The target was a zinc ribbon domain-containing protein from Methanosphaera sp.

Target sequence: MNICQSCSIPLYDKYKGTNKDASLSNEYCKYCYENGEFKEDRTLEEEIEHLIPMYIDDRDISEEEARVELRKILSPLKRWSKN

Starting minibinder sequence: GLEGRRLTAREANELIFRFDEEIEAAWEEARRRNGRAAPRVEFAPVPNAEDAQVDVARLQRRLLSALPPEERAQKEAIFRELVEAILEERRRRQ

Modelled complex:
């Protein structure tokens, strides 16, 4: 199962973003990527902060715990790693 | 009760996917009978973490709150059945 290389959600076809030619992306989800571009130009730290509310909504953890976990999840993804 | 139950992100995303499929199937049947367009309700997956952290009661609240109030009781039963199915599948892997 492929995961979004920006936010880590699973890339079932219904969640895939779109490339510039309107084809489905195999690397990024529709919440992150549309028409060949990321919908928001964020640093990794900004993306982590953006995702905290959504991450906590389904979990019984603190914001600090969520921040630590999200950094572990996101740091190795293609969008954020060595690029 | 669902209190205290936890799922991994993989299990939660499987639950969300199956729930979405059940909702779409129910609305497609209603559209076929009544000619109504299906509502556009979307259930966002969770970020992929390896540990068992997703709180099932919280997940239920999120998914049901996205539905029209009149549909929530019926879909609550579906959600519960899916949770039991996923937990049974977990037990069979152990």
């Amino acid at each position: 199962m492929n995961i979004c290389q920006s936010c880590s959600i699973p890339l079932y076809d219904k969640y895939k973003g779109t490339n510039k030619d309107a084809s489905l992306s195999n690397e990024y989800c529709k919440y992150c990527y549309e028409n060949g571009e990321f919908k928001e130009d964020r640093t990794l730290e900004e993306e982590i902060e953006h995702l905290i509310p959504m991450y906590i909504d389904d979990r019984d953890i603190s914001e600090e715990e969520a921040r630590v976990e999200l950094r572990k999840i996101l740091s190795p993804l293609k969008r954020w790693s060595k690029n | 009760g669902l209190e205290g139950r936890r799922l991994t992100a993989r299990e939660a995303n499987e639950l969300i996917f199956r729930f979405d499929e059940e909702i779409e199937a129910a609305w497609e049947e209603a559209r076929r009978r009544n000619g109504r367009a299906a509502p556009r309700v979307e259930f966002a997956p969770v970020p992929n973490a390896e540990d068992a952290q997703v709180d099932v009661a919280r997940l239920q609240r999120r998914l049901l709150s996205a539905l029209p109030p009149e549909e929530r009781a019926q879909k609550e039963a579906i959600f519960r059945e899916l949770v039991e199915a996923i937990l049974e599948e977990r037990r069979r892997r152990q």

All structures and binding effects described here were predicted by computation, and none was measured.

The first step made two swaps in the binder, A to E at position 9 and F to H at position 43. The variant was predicted to bind worse than the starting design. A9, in the first helix, had only grazed target R59, while the loop residue F43 had made a backbone hydrogen bond to target Y15. The variant could not be placed reliably on the target, so the cause stayed unclear. The starting design remained the parent sequence.

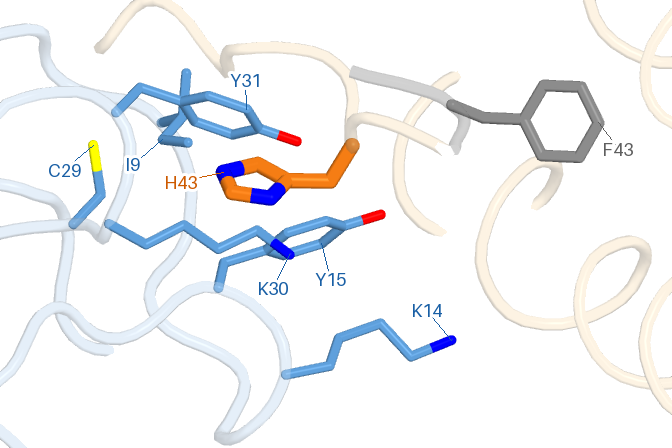
F to H at position 43, overlaid on the parent pose near target Y15, K30 and Y31, with the old side chain gray, the new one orange and target residues blue. Throughout, dashed lines are the polar contacts of just the one model drawn; the text follows the consensus of the predictions, so the two can differ.

The next step changed E to D at position 14 and A to M at position 44, and was predicted to be advantageous. Helix position 14 brushed target Y12 both before and after. In the loop, A44 had scarcely reached target Y31, whereas M44 lay against both Y31 and M54. The longer nonpolar side chain was a plausible source of the gain, although neither swap was tested alone. Both entered the parent sequence.

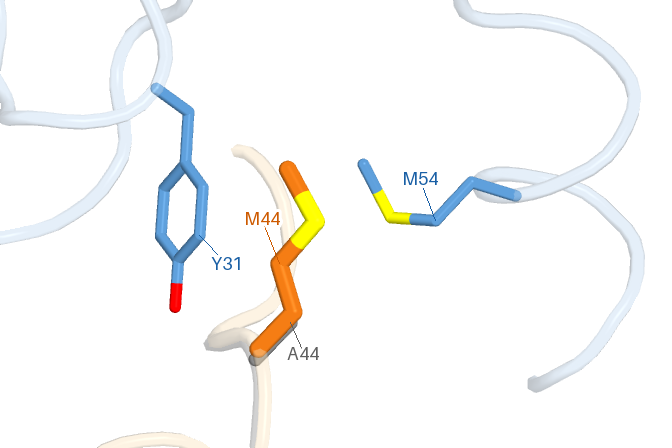
A to M at position 44, beside target Y31 and M54.

With V to M at position 46, the design was predicted to bind better. V46 had rested on target D58. In a shifted pose, M46 met target I3 and P10 and hydrogen-bonded through its backbone to S8, suggesting a good fit to this largely nonpolar patch. Binder F17 and D20 gained contact with target Y15, and binder R40 with target Y31. Binder E42 lost its bonds to target K30 and Y31, and F43 its bond to Y15. The swap was carried forward.

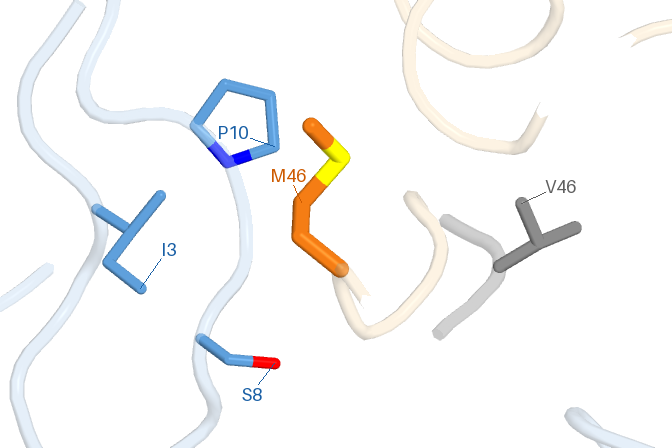
V to M at position 46, with the old binder overlaid on the new pose near target I3, S8 and P10.

Changing F to W at position 17 and M to S at position 46 was predicted to be severely damaging. W17 kept the contacts with target Y12 and Y15 and added K14. S46 preserved the backbone bonds to target S8 but no longer reached I3 or P10. Losing nonpolar bulk in the loop may have been costly, though the larger ring at position 17 could also have contributed. Neither swap was kept.

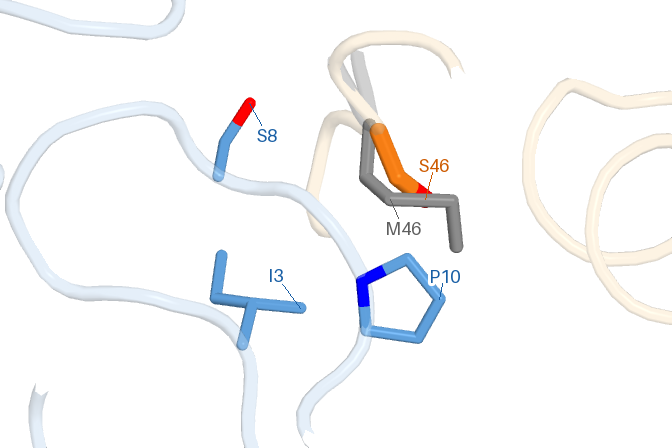
M to S at position 46, beside target I3, S8 and P10.

P to E at position 45, together with R to A at position 62, left the design far less likely to bind, by the model. P45 had nestled among target M54, Y55, L70 and I73, and R62, in the second helix, had formed a salt bridge with target D58. No dependable pose emerged. Putting a charge in a hydrophobic site and removing an ion pair were both plausible causes, and the parent sequence stood.

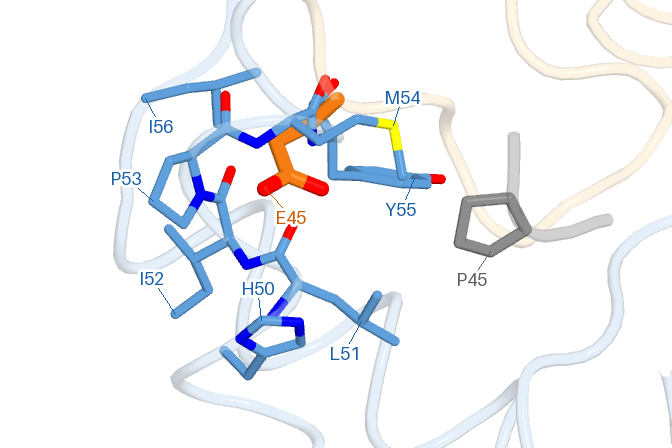
P to E at position 45, overlaid on the parent pose near target L51, M54 and Y55.

A step combining A to T at position 9 with M to F at position 44 was predicted to be damaging. T9 gained a hydrogen bond to target R59. F44 touched target M54 as well as D58, the residue on which M44 had rested since the pose shifted. These added contacts did not explain the decline, and the pair was dropped.

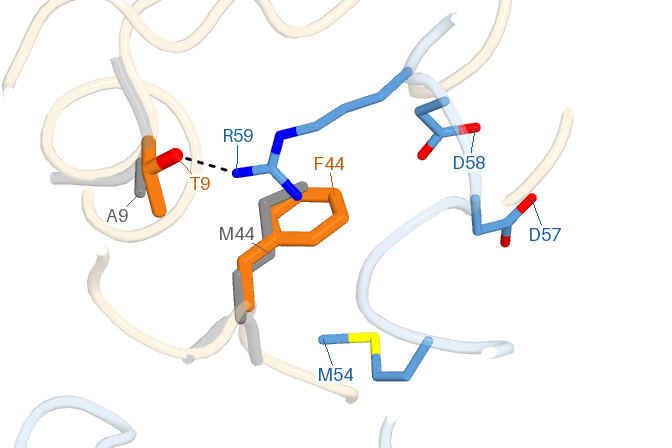
M to F at position 44 and A to T at position 9, with target M54, D57, D58 and R59.

After P to V at position 47 and R to W at position 58, the binder was predicted to bind far worse. P47 had leaned on target I73. Binder R58 had lain along target D58 and R59, hydrogen-bonding to the R59 backbone and pairing with D60. Tryptophan cannot supply that positive charge, which may have mattered, but the variant's placement was too uncertain to show it. Both swaps were discarded.

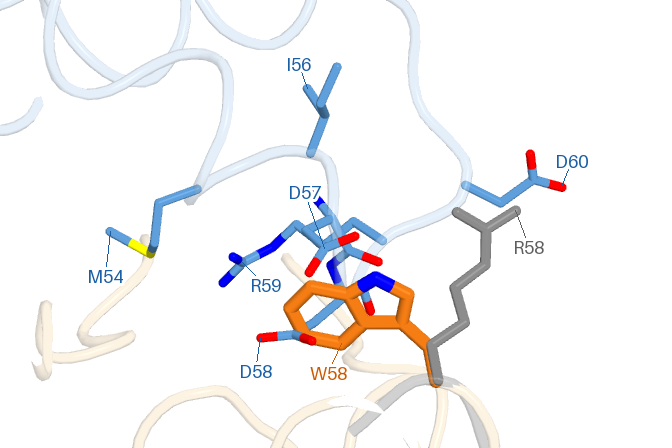
R to W at position 58, overlaid on the parent pose near target D58, R59 and D60.

Next came R to L at position 40 and L to K at position 59, which made binding far less likely, by the model. The loop residue R40 had rested against target Y31, and L59, in the second helix, had only skimmed target D58. With no trustworthy pose for the variant, these modest contacts left the size of the loss unexplained. The parent sequence was unchanged.

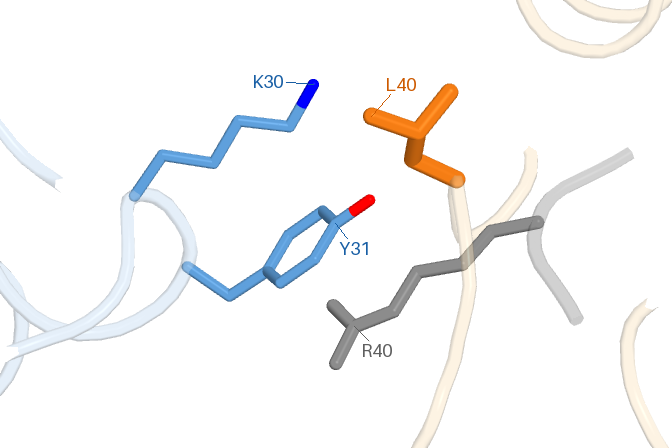
R to L at position 40, beside target K30 and Y31.

N to I at position 13 and E to Y at position 21, both in the first helix, were together predicted to be highly damaging. N13 had sat against target P10, and E21 had formed a salt bridge with target K14. Neutral tyrosine would forfeit that charge pairing, a possible cause, but the new complex could not be modelled with confidence. The swaps were set aside.

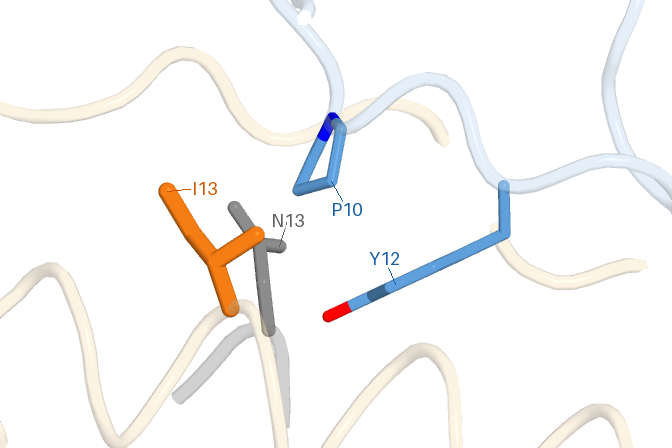
N to I at position 13, beside target P10 and Y12.

A variant carrying P to F at position 45 and L to Q at position 59 was predicted to bind much worse and was not kept. It had no reliable pose. Since L59 had made only glancing contact with target D58, the proline was the likelier loss. Phenylalanine is also hydrophobic, but it might have crowded target Y55, L70 and I73, and it lacks proline's restraint on the loop backbone.

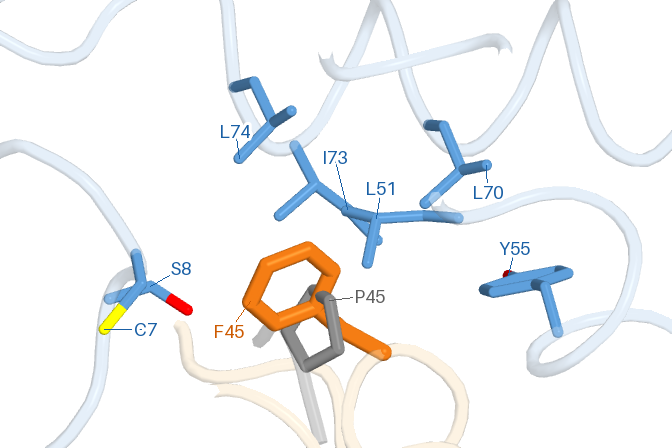
P to F at position 45, among target L51, Y55, L70 and I73.

The following step, E to W at position 21 with R to N at position 58, was predicted to be very damaging. W21 only grazed target K14, where E21 had made a salt bridge. N58 hydrogen-bonded to the backbone of target D57 in place of arginine's contacts with D58, R59 and D60. The pose also shifted, separating binder D20 from target Y15. Lost charge pairing on both helices offered a reasonable explanation, and the parent sequence was retained.

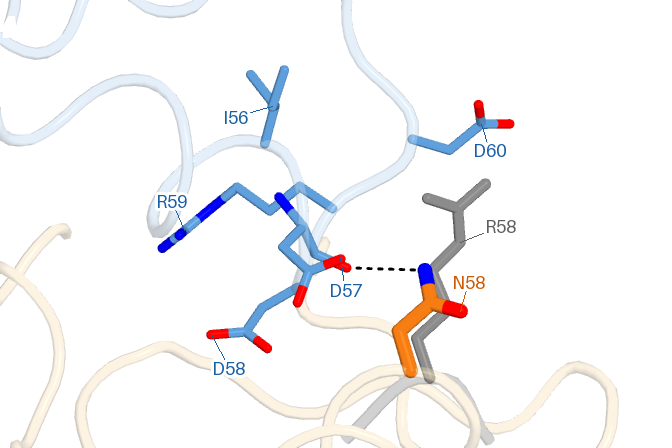
R to N at position 58, beside target D57, D58, R59 and D60.

M to R at position 46, on its own, made the design far less likely to bind, by the model. As the pose moved, R46 left target I3, S8 and P10 for M54 and formed salt bridges with target D57 and D58. Binder D20 and R40 lost their contacts with target Y15 and Y31, respectively. The new ion pairs apparently could not make up for losing a nonpolar side chain here, and the swap was rejected.

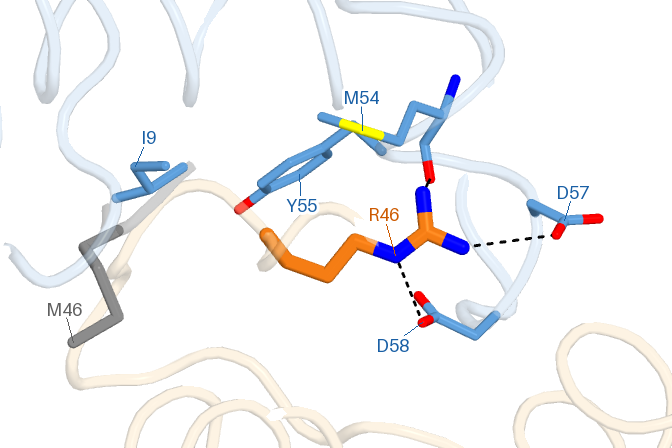
M to R at position 46, with the old binder overlaid on the new pose near target M54, D57 and D58.

With A to D at position 9 and R to H at position 62, the design was predicted to bind far worse. D9 gained a salt bridge to target R59, while H62 traded the bridge to target D58 for a hydrogen bond to D57. In the altered pose, binder F43 came away from target P10 and Y12. Histidine, shorter and mostly neutral, may have been a poor substitute beside these aspartates. Neither swap went forward.

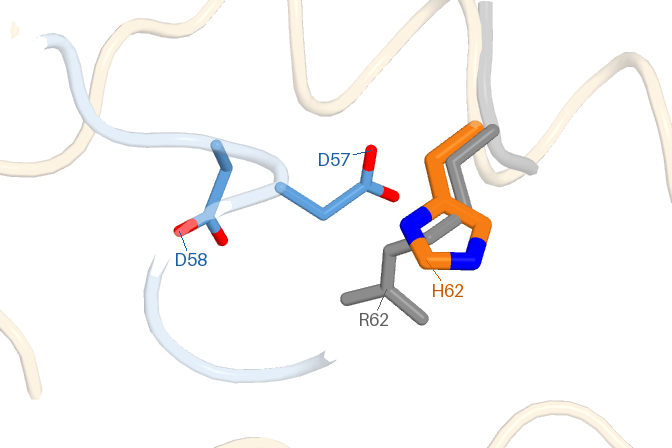
R to H at position 62, beside target D57 and D58.

Pairing N to S at position 13 with P to F at position 45 was predicted to be strongly damaging. No convincing placement was found, so the fate of N13's contact with target P10 and of P45's hydrophobic seat was unknown. Phenylalanine at position 45 had now fared badly with different partners, which pointed toward it without isolating it. The parent sequence stayed as it was.

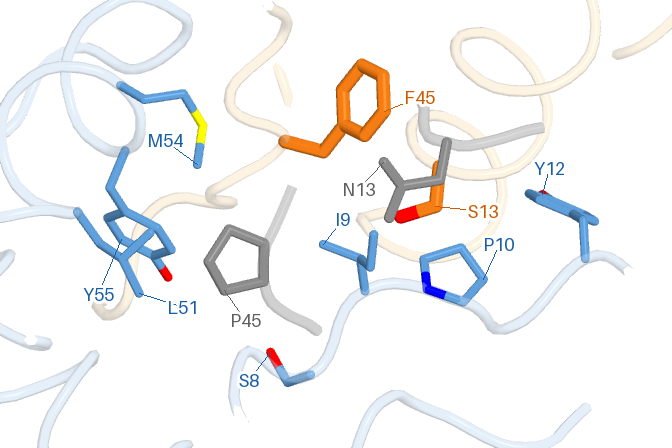
P to F at position 45 and N to S at position 13, overlaid on the parent pose near target P10, Y12, M54 and Y55.

The single swap of M to I at position 46 was predicted to be tolerated, with essentially no change. I46 made only light contact with target S8, I9, P10, D58 and R59. The shifted pose restored hydrogen bonds from binder E42 to target Y31 and from binder F43 to target Y15, while binder F17, D20 and R40 lost contacts with those tyrosines. The exchanges may have balanced, suggesting that methionine's particular contacts were dispensable. The parent sequence kept M46.

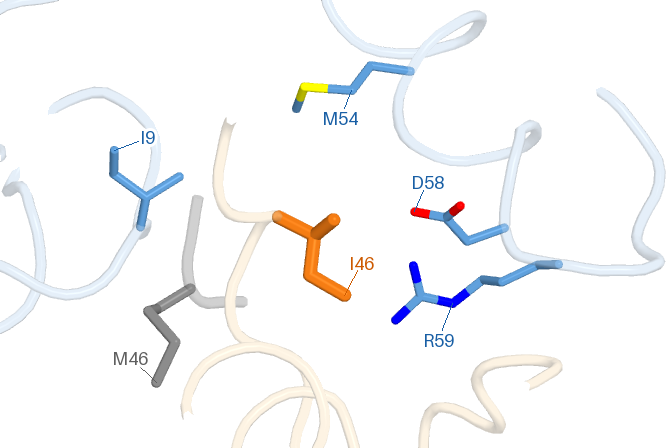
M to I at position 46, with the old binder overlaid on the new pose near target I9, M54, D58 and R59.

Binding became much less likely, by the model, with D to H at position 55 and R to Q at position 62. Both original residues had held target D58, D55 through a hydrogen bond between backbones and R62 through a salt bridge. The variant gave no dependable pose, but the result fitted the earlier losses that accompanied removal of the charge at position 62. The pair was dropped.

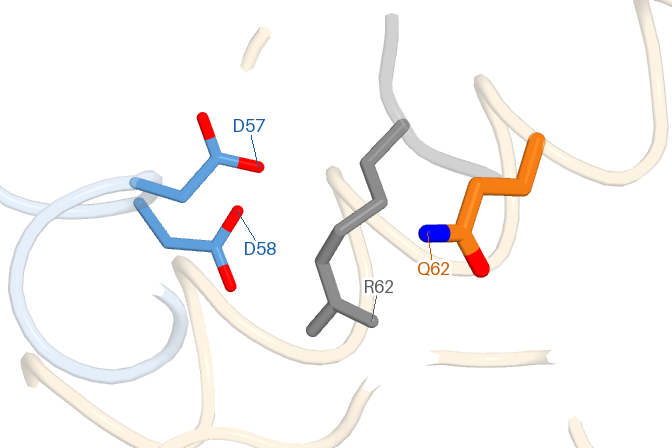
R to Q at position 62, overlaid on the parent pose near target D57 and D58.

D to F at position 20 and M to P at position 46 gave a design predicted to bind far worse. D20 had paired with target K14 and hydrogen-bonded to Y15, and M46 had bonded through its backbone to target S8. Phenylalanine has no polar group to offer, and proline lacks an amide hydrogen and could have distorted the loop. Without a reliable pose, either remained conjecture. The parent sequence stood.

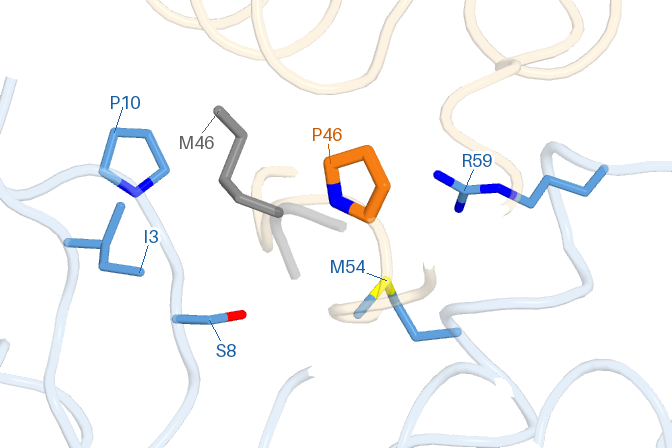
M to P at position 46, overlaid on the parent pose near target I3, S8 and P10.

F to H at position 17 and D to N at position 20 gave a design predicted to bind better. H17 stayed against target Y12 and Y15 and added a hydrogen bond to Y15. N20 kept its own bond to Y15 but gave up the salt bridge with target K14. The pose shifted, bringing binder E21 and E42 against K14 and restoring E42's bridge to target K30, while binder R40 left target Y31. A polar ring may have suited the tyrosine's hydroxyl, though the swaps were not separated. Both were kept.

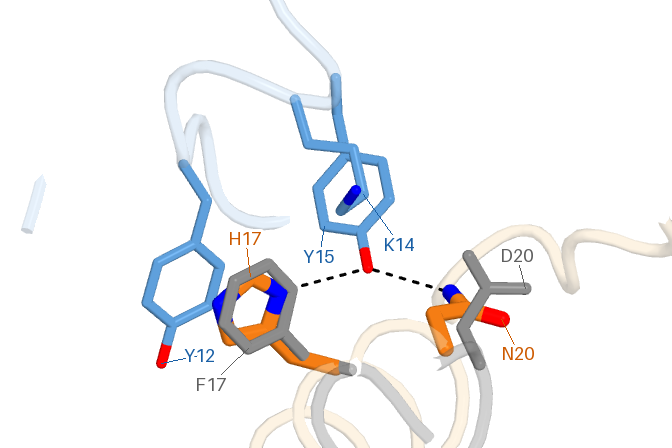
F to H at position 17 and D to N at position 20, with target Y12, K14 and Y15.

That design was the best overall. It carried D14, H17, N20, M44 and M46, had a confidently modelled interface, and was predicted to bind far better than the start.

Final sequence: GLEGRRLTAREANDLIHRFNEEIEAAWEEARRRNGRAAPRVEFMPMPNAEDAQVDVARLQRRLLSALPPEERAQKEAIFRELVEAILEERRRRQ

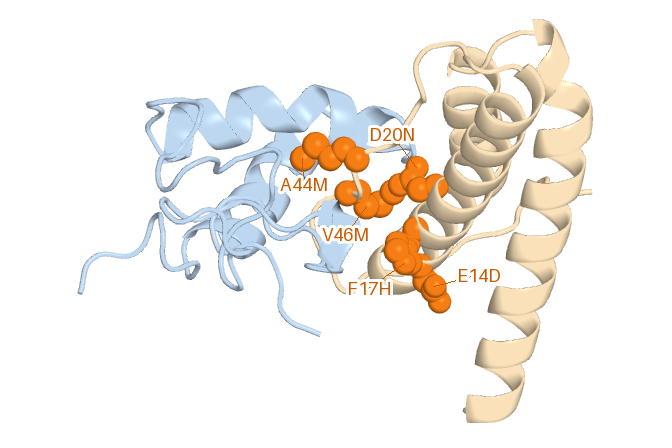
The whole final complex, with the target pale blue, the binder pale orange and side chains that differ from the start as orange spheres.

For this target, the predictions favored a nonpolar binder loop supported by polar and charged helices. In the loop, M44 met target Y31 and M54, P45 met I9, P10 and Y15, and P47 met M54, Y55 and L70. On either side, binder E42 paired with target K30, and binder N48 bonded to target S8. Position 46 did best with methionine or isoleucine, although it was not among the final contacts. On the first helix, the favored design offered hydrogen-bonding H17 and N20 to target Y15, and acidic E21 and E24 to target K14. On the second, it presented arginines at positions 58 and 62 to the acidic stretch around target D58, which the backbone of binder D55 also held.

The predictions disfavored arginine at position 46 and, on the evidence of paired swaps only, serine or proline there and replacement of binder N13, E21, P45, P47, R58 or R62. Extra contacts alone were a poor guide, since several variants gained salt bridges or hydrogen bonds and were still predicted to bind worse.